# Nanobody variants against a single-stranded DNA-binding protein

The target was single-stranded DNA-binding protein from Alphaproteobacteria.

Target sequence: MINFAKFEVIGNVGAIQASGNVTHLKIASNFRRKNGEEWVDDTNWNRVTIFNERYRKTIAERLRVGDLIFAEGTMRDTSYEREGETVFTTDQIVEKFGILSSNARAD

Starting nanobody, numbered sequentially along the chain: QLQLVESGGGLVQAGGSMRLSCAASGSVEIIVSGWHRQAPGKQRELVAAITPYSTYYDDSVKGRFTISRDNTKNTVYLQMNSLKVEDTAVYYCARWILEWGVWIDYWGQGTQVTVSS

A model of the two together, with the target as the first chain:
Amino acid sequence: MINFAKFEVIGNVGAIQASGNVTHLKIASNFRRKNGEEWVDDTNWNRVTIFNERYRKTIAERLRVGDLIFAEGTMRDTSYEREGETVFTTDQIVEKFGILSSNARAD
Amino acid sequence: QLQLVESGGGLVQAGGSMRLSCAASGSVEIIVSGWHRQAPGKQRELVAAITPYSTYYDDSVKGRFTISRDNTKNTVYLQMNSLKVEDTAVYYCARWILEWGVWIDYWGQGTQVTVSS
């Protein structure tokens, strides 16, 4: 039986949020859309979730807002409790991660 | 450790074609490969990438450039067609690996591509 749900993202880091045992990255991907007779620039925002402690350590030490990254992994719906209510969301859980380009001085 | 050998490049007239090659030596799993370019006075930019799942291109080269790989030779290629003067830059092969949970990036020495009008 073959079944799976996967994601792949290349984009620029807009936010880094680390708490407890999880790190979230907010990733921008740019696109152009038609508005009337002209094309305009716009941005998709995608959140990825990192539980891997080695990646979380590297992110804390090396990753900067603006860096271009690659992430891929498993996509799934999940839930958590907030103020007594169950909140449902779609998680993009990172299995492979890397920095492709950095705004900070490299090498 | 990974060693990269870049080849190709040089002078070409606008409208022409050129292929860059980037051979990697070493026994490591390469996850992402790509080419960055840096034109005079410009920032380095990623123009093509190949991942485990697909290929991706900057809008300025879509339809003209094709990235591909030959896993038996551990080599990636950048086929550049319909070249324009603004494609003039130093092109850097980049290979990204995951080695025992640590990602490591390797860069080639750079290959000059000059497109004359």
């Amino acid at each position: 039986m073959i079944n799976f749900a996967k994601f792949e993202v290349i984009g620029n880091v807009g936010a880094i949020q680390a708490s407890g045992n999880v790190t979230h990255l907010k990733i921008a991907s740019n696109f152009r859309r038609k508005n009337g007779e002209e094309w305009v620039d716009d941005t998709n925002w995608n959140r990825v979730t990192i539980f891997n402690e080695r990646y979380r350590k590297t992110i804390a030490e090396r990753l900067r807002v603006g860096d271009l990254i690659f992430a891929e992994g498993t996509m799934r719906d999940t839930s958590y409790e907030r103020e007594g209510e169950t909140v449902f969301t779609t998680d993009q859980i990172v299995e492979k991660f890397g920095i492709l380009s950095s705004n900070a001085r490299a090498d | 450790q990974l060693q990269l050998v870049e080849s190709g490049g040089g002078l070409v007239q606008a409208g022409g074609s050129m292929r860059l090659s980037c051979a990697a030596s070493g026994s490591v799993e390469i996850i992402v490969s790509g080419w960055h370019r840096q034109a005079p006075g410009k920032q380095r930019e990623l123009v093509a990438a190949i991942t485990p799942y697909s290929t991706y291109y900057d809008d300025s080269v879509k339809g003209r450039f094709t990235i591909s790989r030959d896993n038996t030779k551990n080599t990636v290629y950048l086929q550049m067609n319909s070249l324009k003067v603004e494609d003039t830059a130093v092109y850097y092969c980049a290979r990204w690996i995951l080695e025992w949970g640590v990602w490591i990036d390797y860069w080639g020495q750079g290959t000059q591509v000059t497109v004359s009008s």

All structures and effects reported here were predicted by a structural model and, though plausible, have not been verified by experiment.

## The CDR loops and their target partners

For the I31W variant, predicted binding affinity declined. The binder's Ile31, in CDR1, had rested against target Lys96, whereas the tryptophan variant could not be placed reliably on the target. The large ring may have needed more room than the site offered.

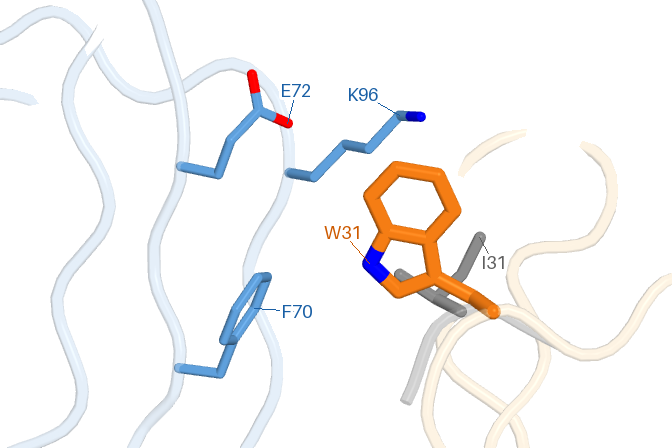
I31W beside target Phe70, Glu72 and Lys96, with the old side chain in gray, the new one in orange and target residues in blue. In every panel, a dashed line is a polar contact in that particular model; the text goes by what most predictions agree on, which may be fewer bonds.

The next step tried P52R+W100D, and binding rose, per the model. In CDR2, Pro52 had only grazed target Glu8 and Phe70, and arginine found no lasting partner. In CDR3, Asp100 kept the backbone hydrogen bond that Trp100 had made to target Arg54. Binder Ile31 moved from target Lys96 to Phe70, binder Tyr56 gained contact with target Ile10, and binder Tyr53 left target Glu72. A negative charge near Arg54 may have helped, but neither change was tested alone. This variant became the working design.

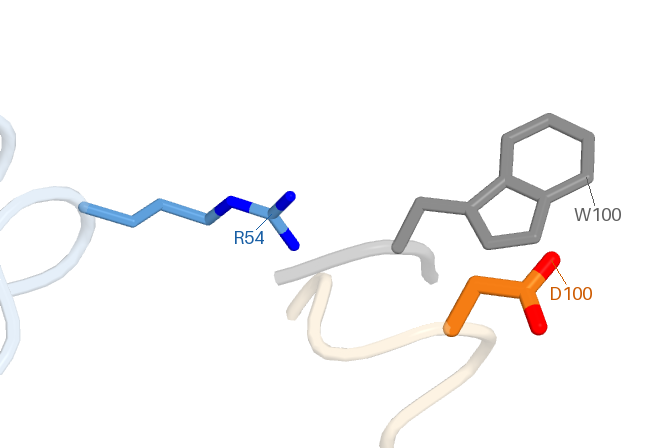
W100D shown with target Arg54.

The V102A substitution was about neutral for predicted affinity and was not kept. Valine and alanine each only brushed target Arg54, so shortening this CDR3 side chain apparently gave up little.

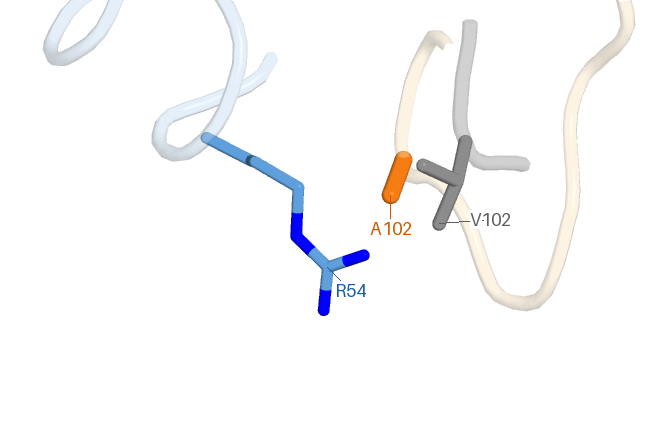
V102A shown with target Arg54.

As far as modelled binding went, Y56I was neutral, and tyrosine stayed. Tyr56 in CDR2 had lain against target Ile10 and Leu68, while isoleucine reached only Ile10. Binder Ser54 gained a hydrogen bond to target Glu8, perhaps offsetting both this and the loss of binder His36's contacts with target Leu100 and Ser101.

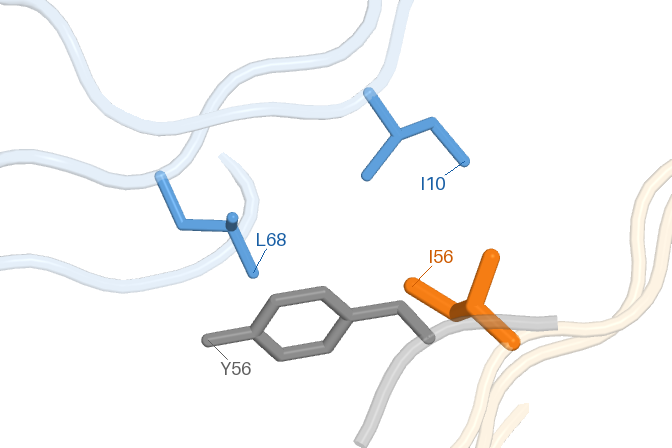
Y56I beside target Ile10 and Leu68.

## CDR2 and CDR3 along the target's strands

For the D100W+W103F variant, predicted affinity declined sharply. Binder position 100 retained its backbone hydrogen bond to target Arg54. Binder Phe103 covered target Phe70, Phe97 and Gly98 as tryptophan had, but lacked its hydrogen bond to the backbone of target Ile99. Binder Arg52 formed a salt bridge with target Glu72 while approaching the like charge of target Lys96. This step alone could not apportion the loss between the changes.

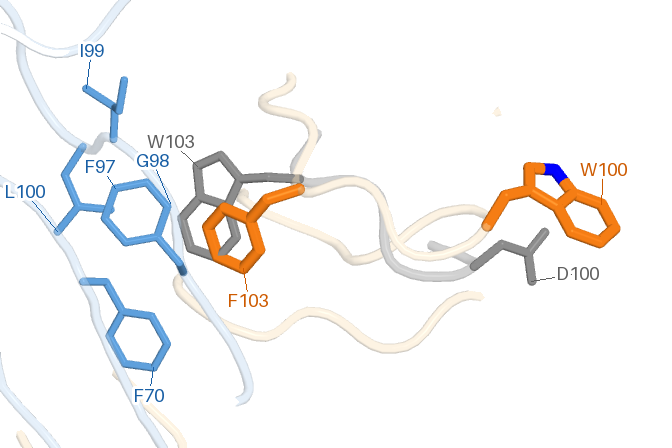
D100W+W103F, with target Phe70, Phe97, Gly98, Ile99 and Leu100 drawn.

When Y56M was tried, binding held steady, per the model, and the working design was unchanged. Like isoleucine, methionine kept target Ile10 and gave up Leu68, with the same shifts at binder Ser54 and His36. The position appeared to accept several hydrophobic shapes.

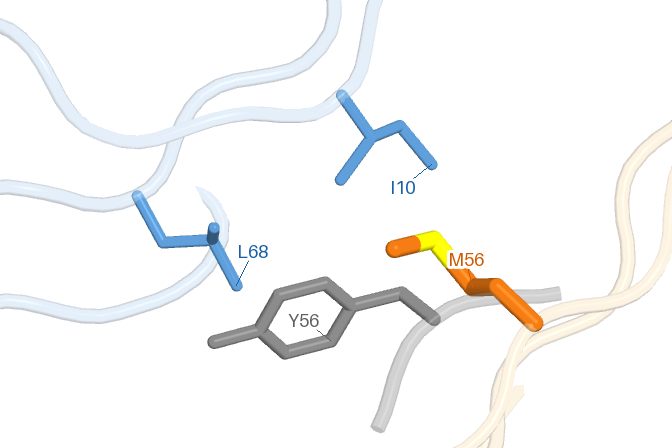
Y56M beside target Ile10 and Leu68.

The T51I substitution greatly reduced predicted affinity. Thr51 in CDR2 had sat against target Glu8 and Phe70, hydrogen bonding to the glutamate, and with isoleucine the model found no dependable binding arrangement. The change both removed a hydroxyl and added bulk, and crowding beside Glu8 was a possible cause.

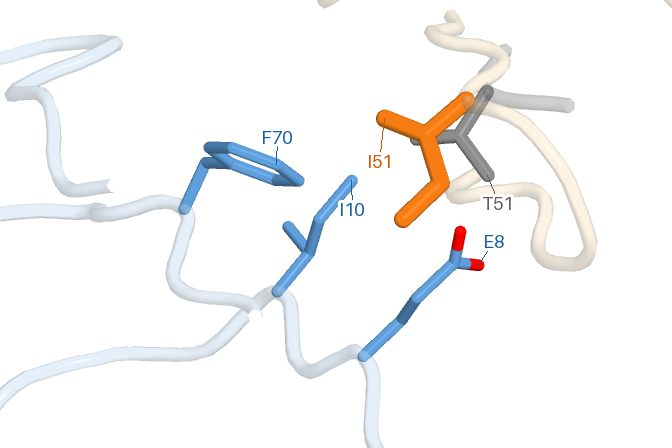
T51I among target Glu8, Ile10 and Phe70.

For computed binding, W103F alone was strongly detrimental. Phenylalanine again preserved the contacts with target Phe70, Phe97 and Gly98, but had no ring NH to donate to the Ile99 backbone. Binder Val32 and His36 also drew away from target Leu100 and Ser101, respectively. This change was therefore sufficient for a large loss, suggesting that the indole's hydrogen bond, and perhaps its breadth, mattered.

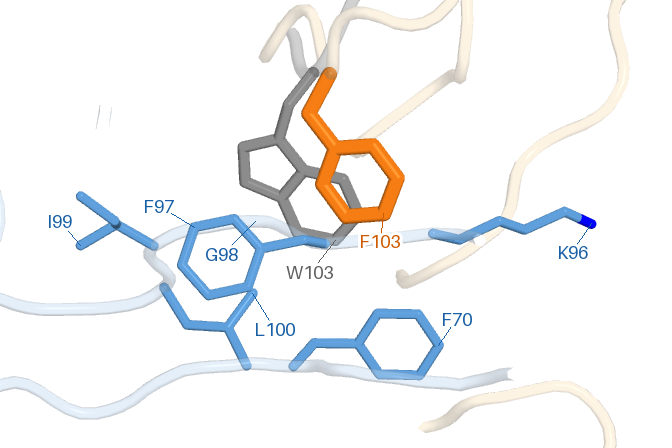
W103F with target Phe70 and the stretch from Lys96 to Leu100.

For the Y53H+D100N variant, predicted affinity held steady, and the pair was not adopted. Histidine leaned on target Glu8 as tyrosine had, while asparagine lost the backbone hydrogen bond to target Arg54. Unless the changes offset each other, neither that bond nor the charge at binder position 100 was essential.

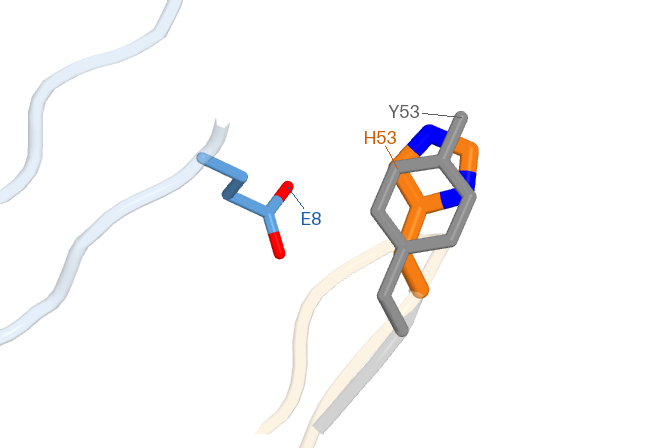
Y53H beside target Glu8.

## The surface around target Phe70 and Lys96

W103K was tried next, and modelled binding dropped steeply. Binder Trp103 had spanned target Phe70, Phe97 and Gly98 and bonded to the Ile99 backbone, but the lysine variant had no well-defined placement. Although lysine can donate hydrogen bonds, its flexible, charged chain was probably a poor substitute for a flat ring on this nonpolar surface.

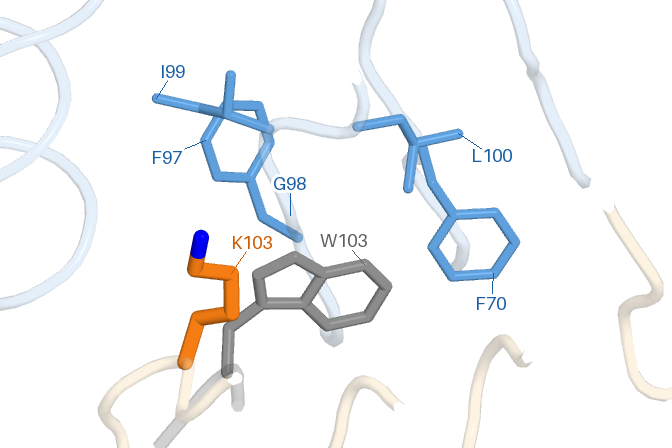
W103K with target Phe70, Phe97, Gly98, Ile99 and Leu100.

The V32W substitution severely reduced predicted affinity. Val32 in CDR1 had nestled against target Phe70 and Leu100, and tryptophan left the geometry of the complex uncertain. A space suited to valine was likely too small for an indole.

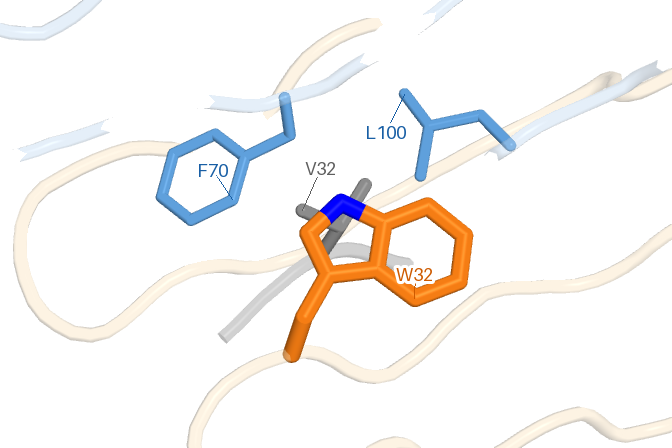
V32W beside target Phe70 and Leu100.

As far as predicted binding went, V32D was also highly detrimental. Valine's contacts with target Phe70 and Leu100 again gave way to an unreliable docking. Aspartate is close to valine in size, so the probable cost here was burying a charge against hydrophobic side chains.

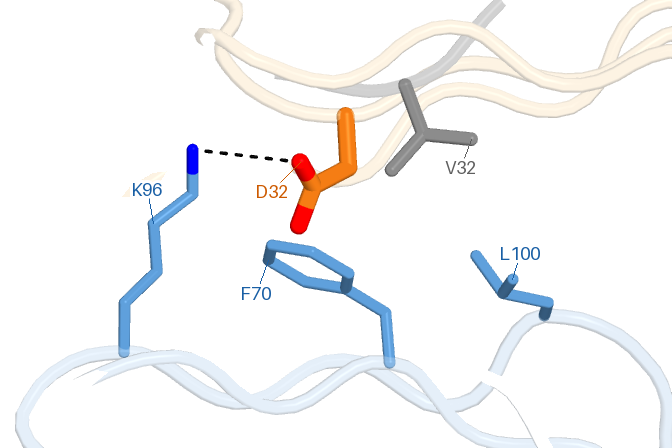
V32D with target Phe70, Lys96 and Leu100.

For the I31K+S54T variant, computed affinity fell far below that of the working design. Binder Lys31 kept isoleucine's contact with target Phe70 and formed a salt bridge to Glu72, but lay near the target's positive Lys96. Binder position 54 exchanged a marginal contact with target Glu8 for packing against Ile10. Binder His36 and Asp100 lost their hydrogen bonds to the target. Repulsion may have outweighed the salt bridge, although the changes were not separated.

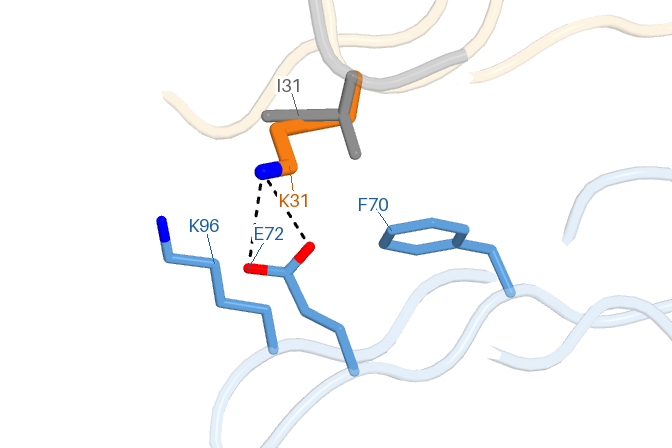
I31K beside target Phe70, Glu72 and Lys96.

The following step tried W96M+W103N, and binding dropped heavily, per the model. In CDR3, Trp96 had touched target Leu100, whereas methionine met Gly98. Binder Asn103 merely skimmed target Tyr55, Phe97 and Gly98, without tryptophan's packing or its bond to Ile99. Framework contacts from binder His36 and Leu46 also disappeared, and a new salt bridge from binder Glu29 to target Lys96 evidently did not compensate. The result agreed with the other Trp103 replacements but left the share of W96M unknown.

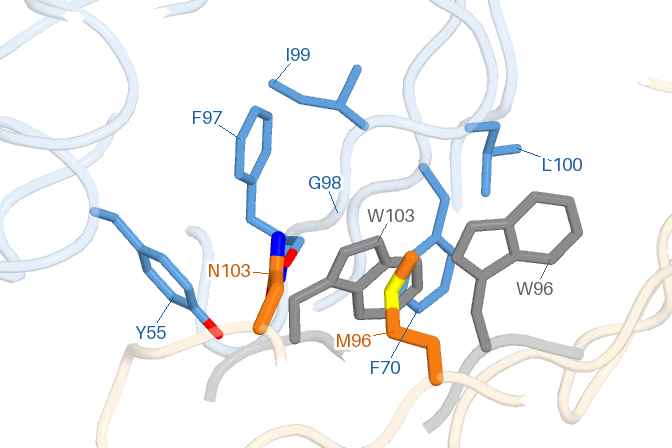
W96M+W103N with target Tyr55, Phe70 and the stretch from Phe97 to Leu100.

## CDR3 beside target Arg54 and Tyr55

The Y56R+L98Y substitutions reduced predicted affinity. Binder Leu98 had contacted target Lys96, and tyrosine kept this while adding packing against Tyr55 and hydrogen bonds to Tyr55 and the Phe97 backbone. However, binder Arg56 retained target Ile10 without Leu68, binder Asp100 lost its bond to target Arg54, and binder Trp103 parted from target Phe97. The new bonds may have come at the expense of the loop's fit, or arginine may have suited its hydrophobic site poorly.

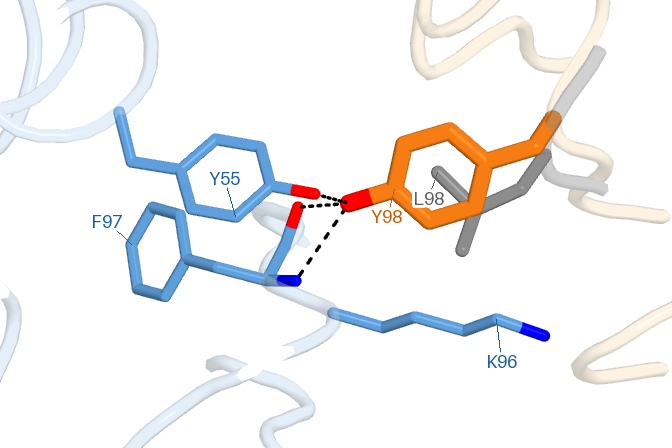
L98Y with target Tyr55, Lys96 and Phe97.

In terms of modelled binding, L98F was neutral and was not carried forward. Phenylalanine kept leucine's contact with target Lys96 and also reached Tyr55, while binder His36 lost touch with target Ser101. The added ring brought no evident net benefit.

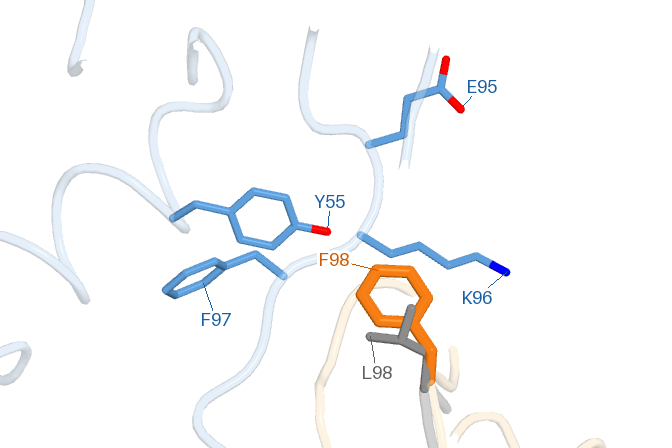
L98F with target Tyr55, Glu95, Lys96 and Phe97.

For the G101D variant, predicted affinity improved. Gly101 in CDR3 had offered only a backbone hydrogen bond to target Arg54. Aspartate instead hydrogen bonded to target Asn52 and Tyr55 and lay against Arg54 and Tyr55. Its carboxylate plausibly suited this cluster of donors beside a positive charge. The contact between binder His36 and target Ser101 was lost, as in several neutral steps, and so seemed dispensable. G101D joined the working design.

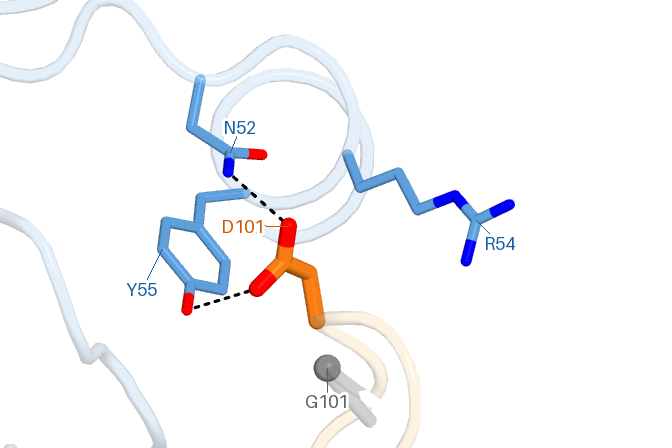
G101D among target Asn52, Arg54 and Tyr55.

## CDR2 beside target Glu8

T51A was then tried, and binding rose, per the model, so the change was kept. Alanine gave up threonine's hydrogen bond and packing with target Glu8 but stayed against Phe70. The backbones of binder Tyr53 and Ser54 now hydrogen bonded to that glutamate. In the framework, binder Leu46 gained contact with target Ser101, and binder His36 lost its bond to the target's Leu100 backbone. A smaller side chain probably let the loop settle around Glu8, a reading that also fitted the loss with the bulkier isoleucine.

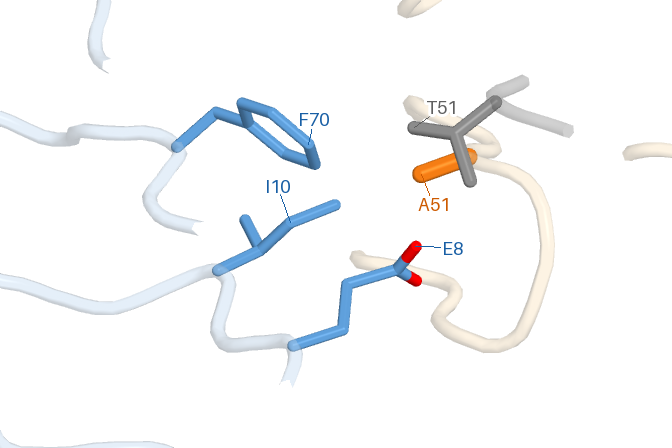
T51A among target Glu8, Ile10 and Phe70.

## The whole interface

The best design carried T51A+P52R+W100D+G101D and was predicted to bind far better than the starting nanobody, with a confidently modelled interface.

Final sequence: QLQLVESGGGLVQAGGSMRLSCAASGSVEIIVSGWHRQAPGKQRELVAAIARYSTYYDDSVKGRFTISRDNTKNTVYLQMNSLKVEDTAVYYCARWILEDDVWIDYWGQGTQVTVSS

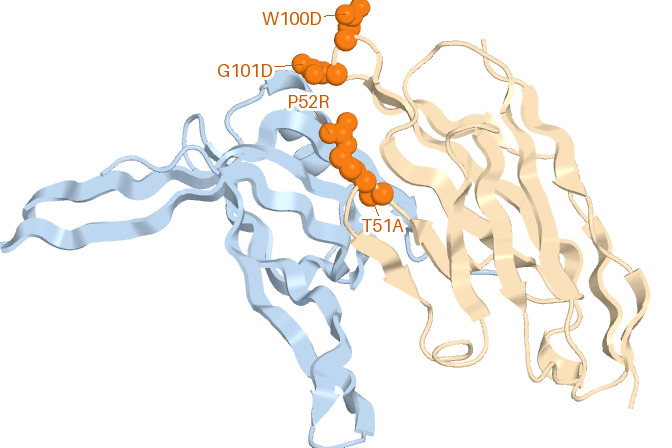
The final complex, with the target in pale blue, the binder in pale orange and side chains that differ from the start as orange spheres.

The predictions favored a binder that covered the target's nonpolar strand surface with closely fitted side chains. Binder position 103 called for tryptophan, which lay across target Phe70, Phe97 and Gly98 and bonded to the Ile99 backbone. Binder positions 31 and 32 did best with the aliphatic isoleucine and valine against target Phe70, while binder Trp96 and Leu98 added packing on target Leu100 and Lys96.

At the polar sites, the predictions favored aspartate at binder position 101, facing target Asn52, Arg54 and Tyr55, and a small residue at 51, with the CDR2 backbone engaging target Glu8. Binder Arg52 and Asp100 were supported only as a pair, and positions 56, 98 and 102 tolerated the nonpolar replacements tried singly. The changes to avoid were replacing Trp103, adding bulk at 31, 32 or 51, placing a negative charge at 32 and, less certainly, bringing a positive charge close to target Lys96.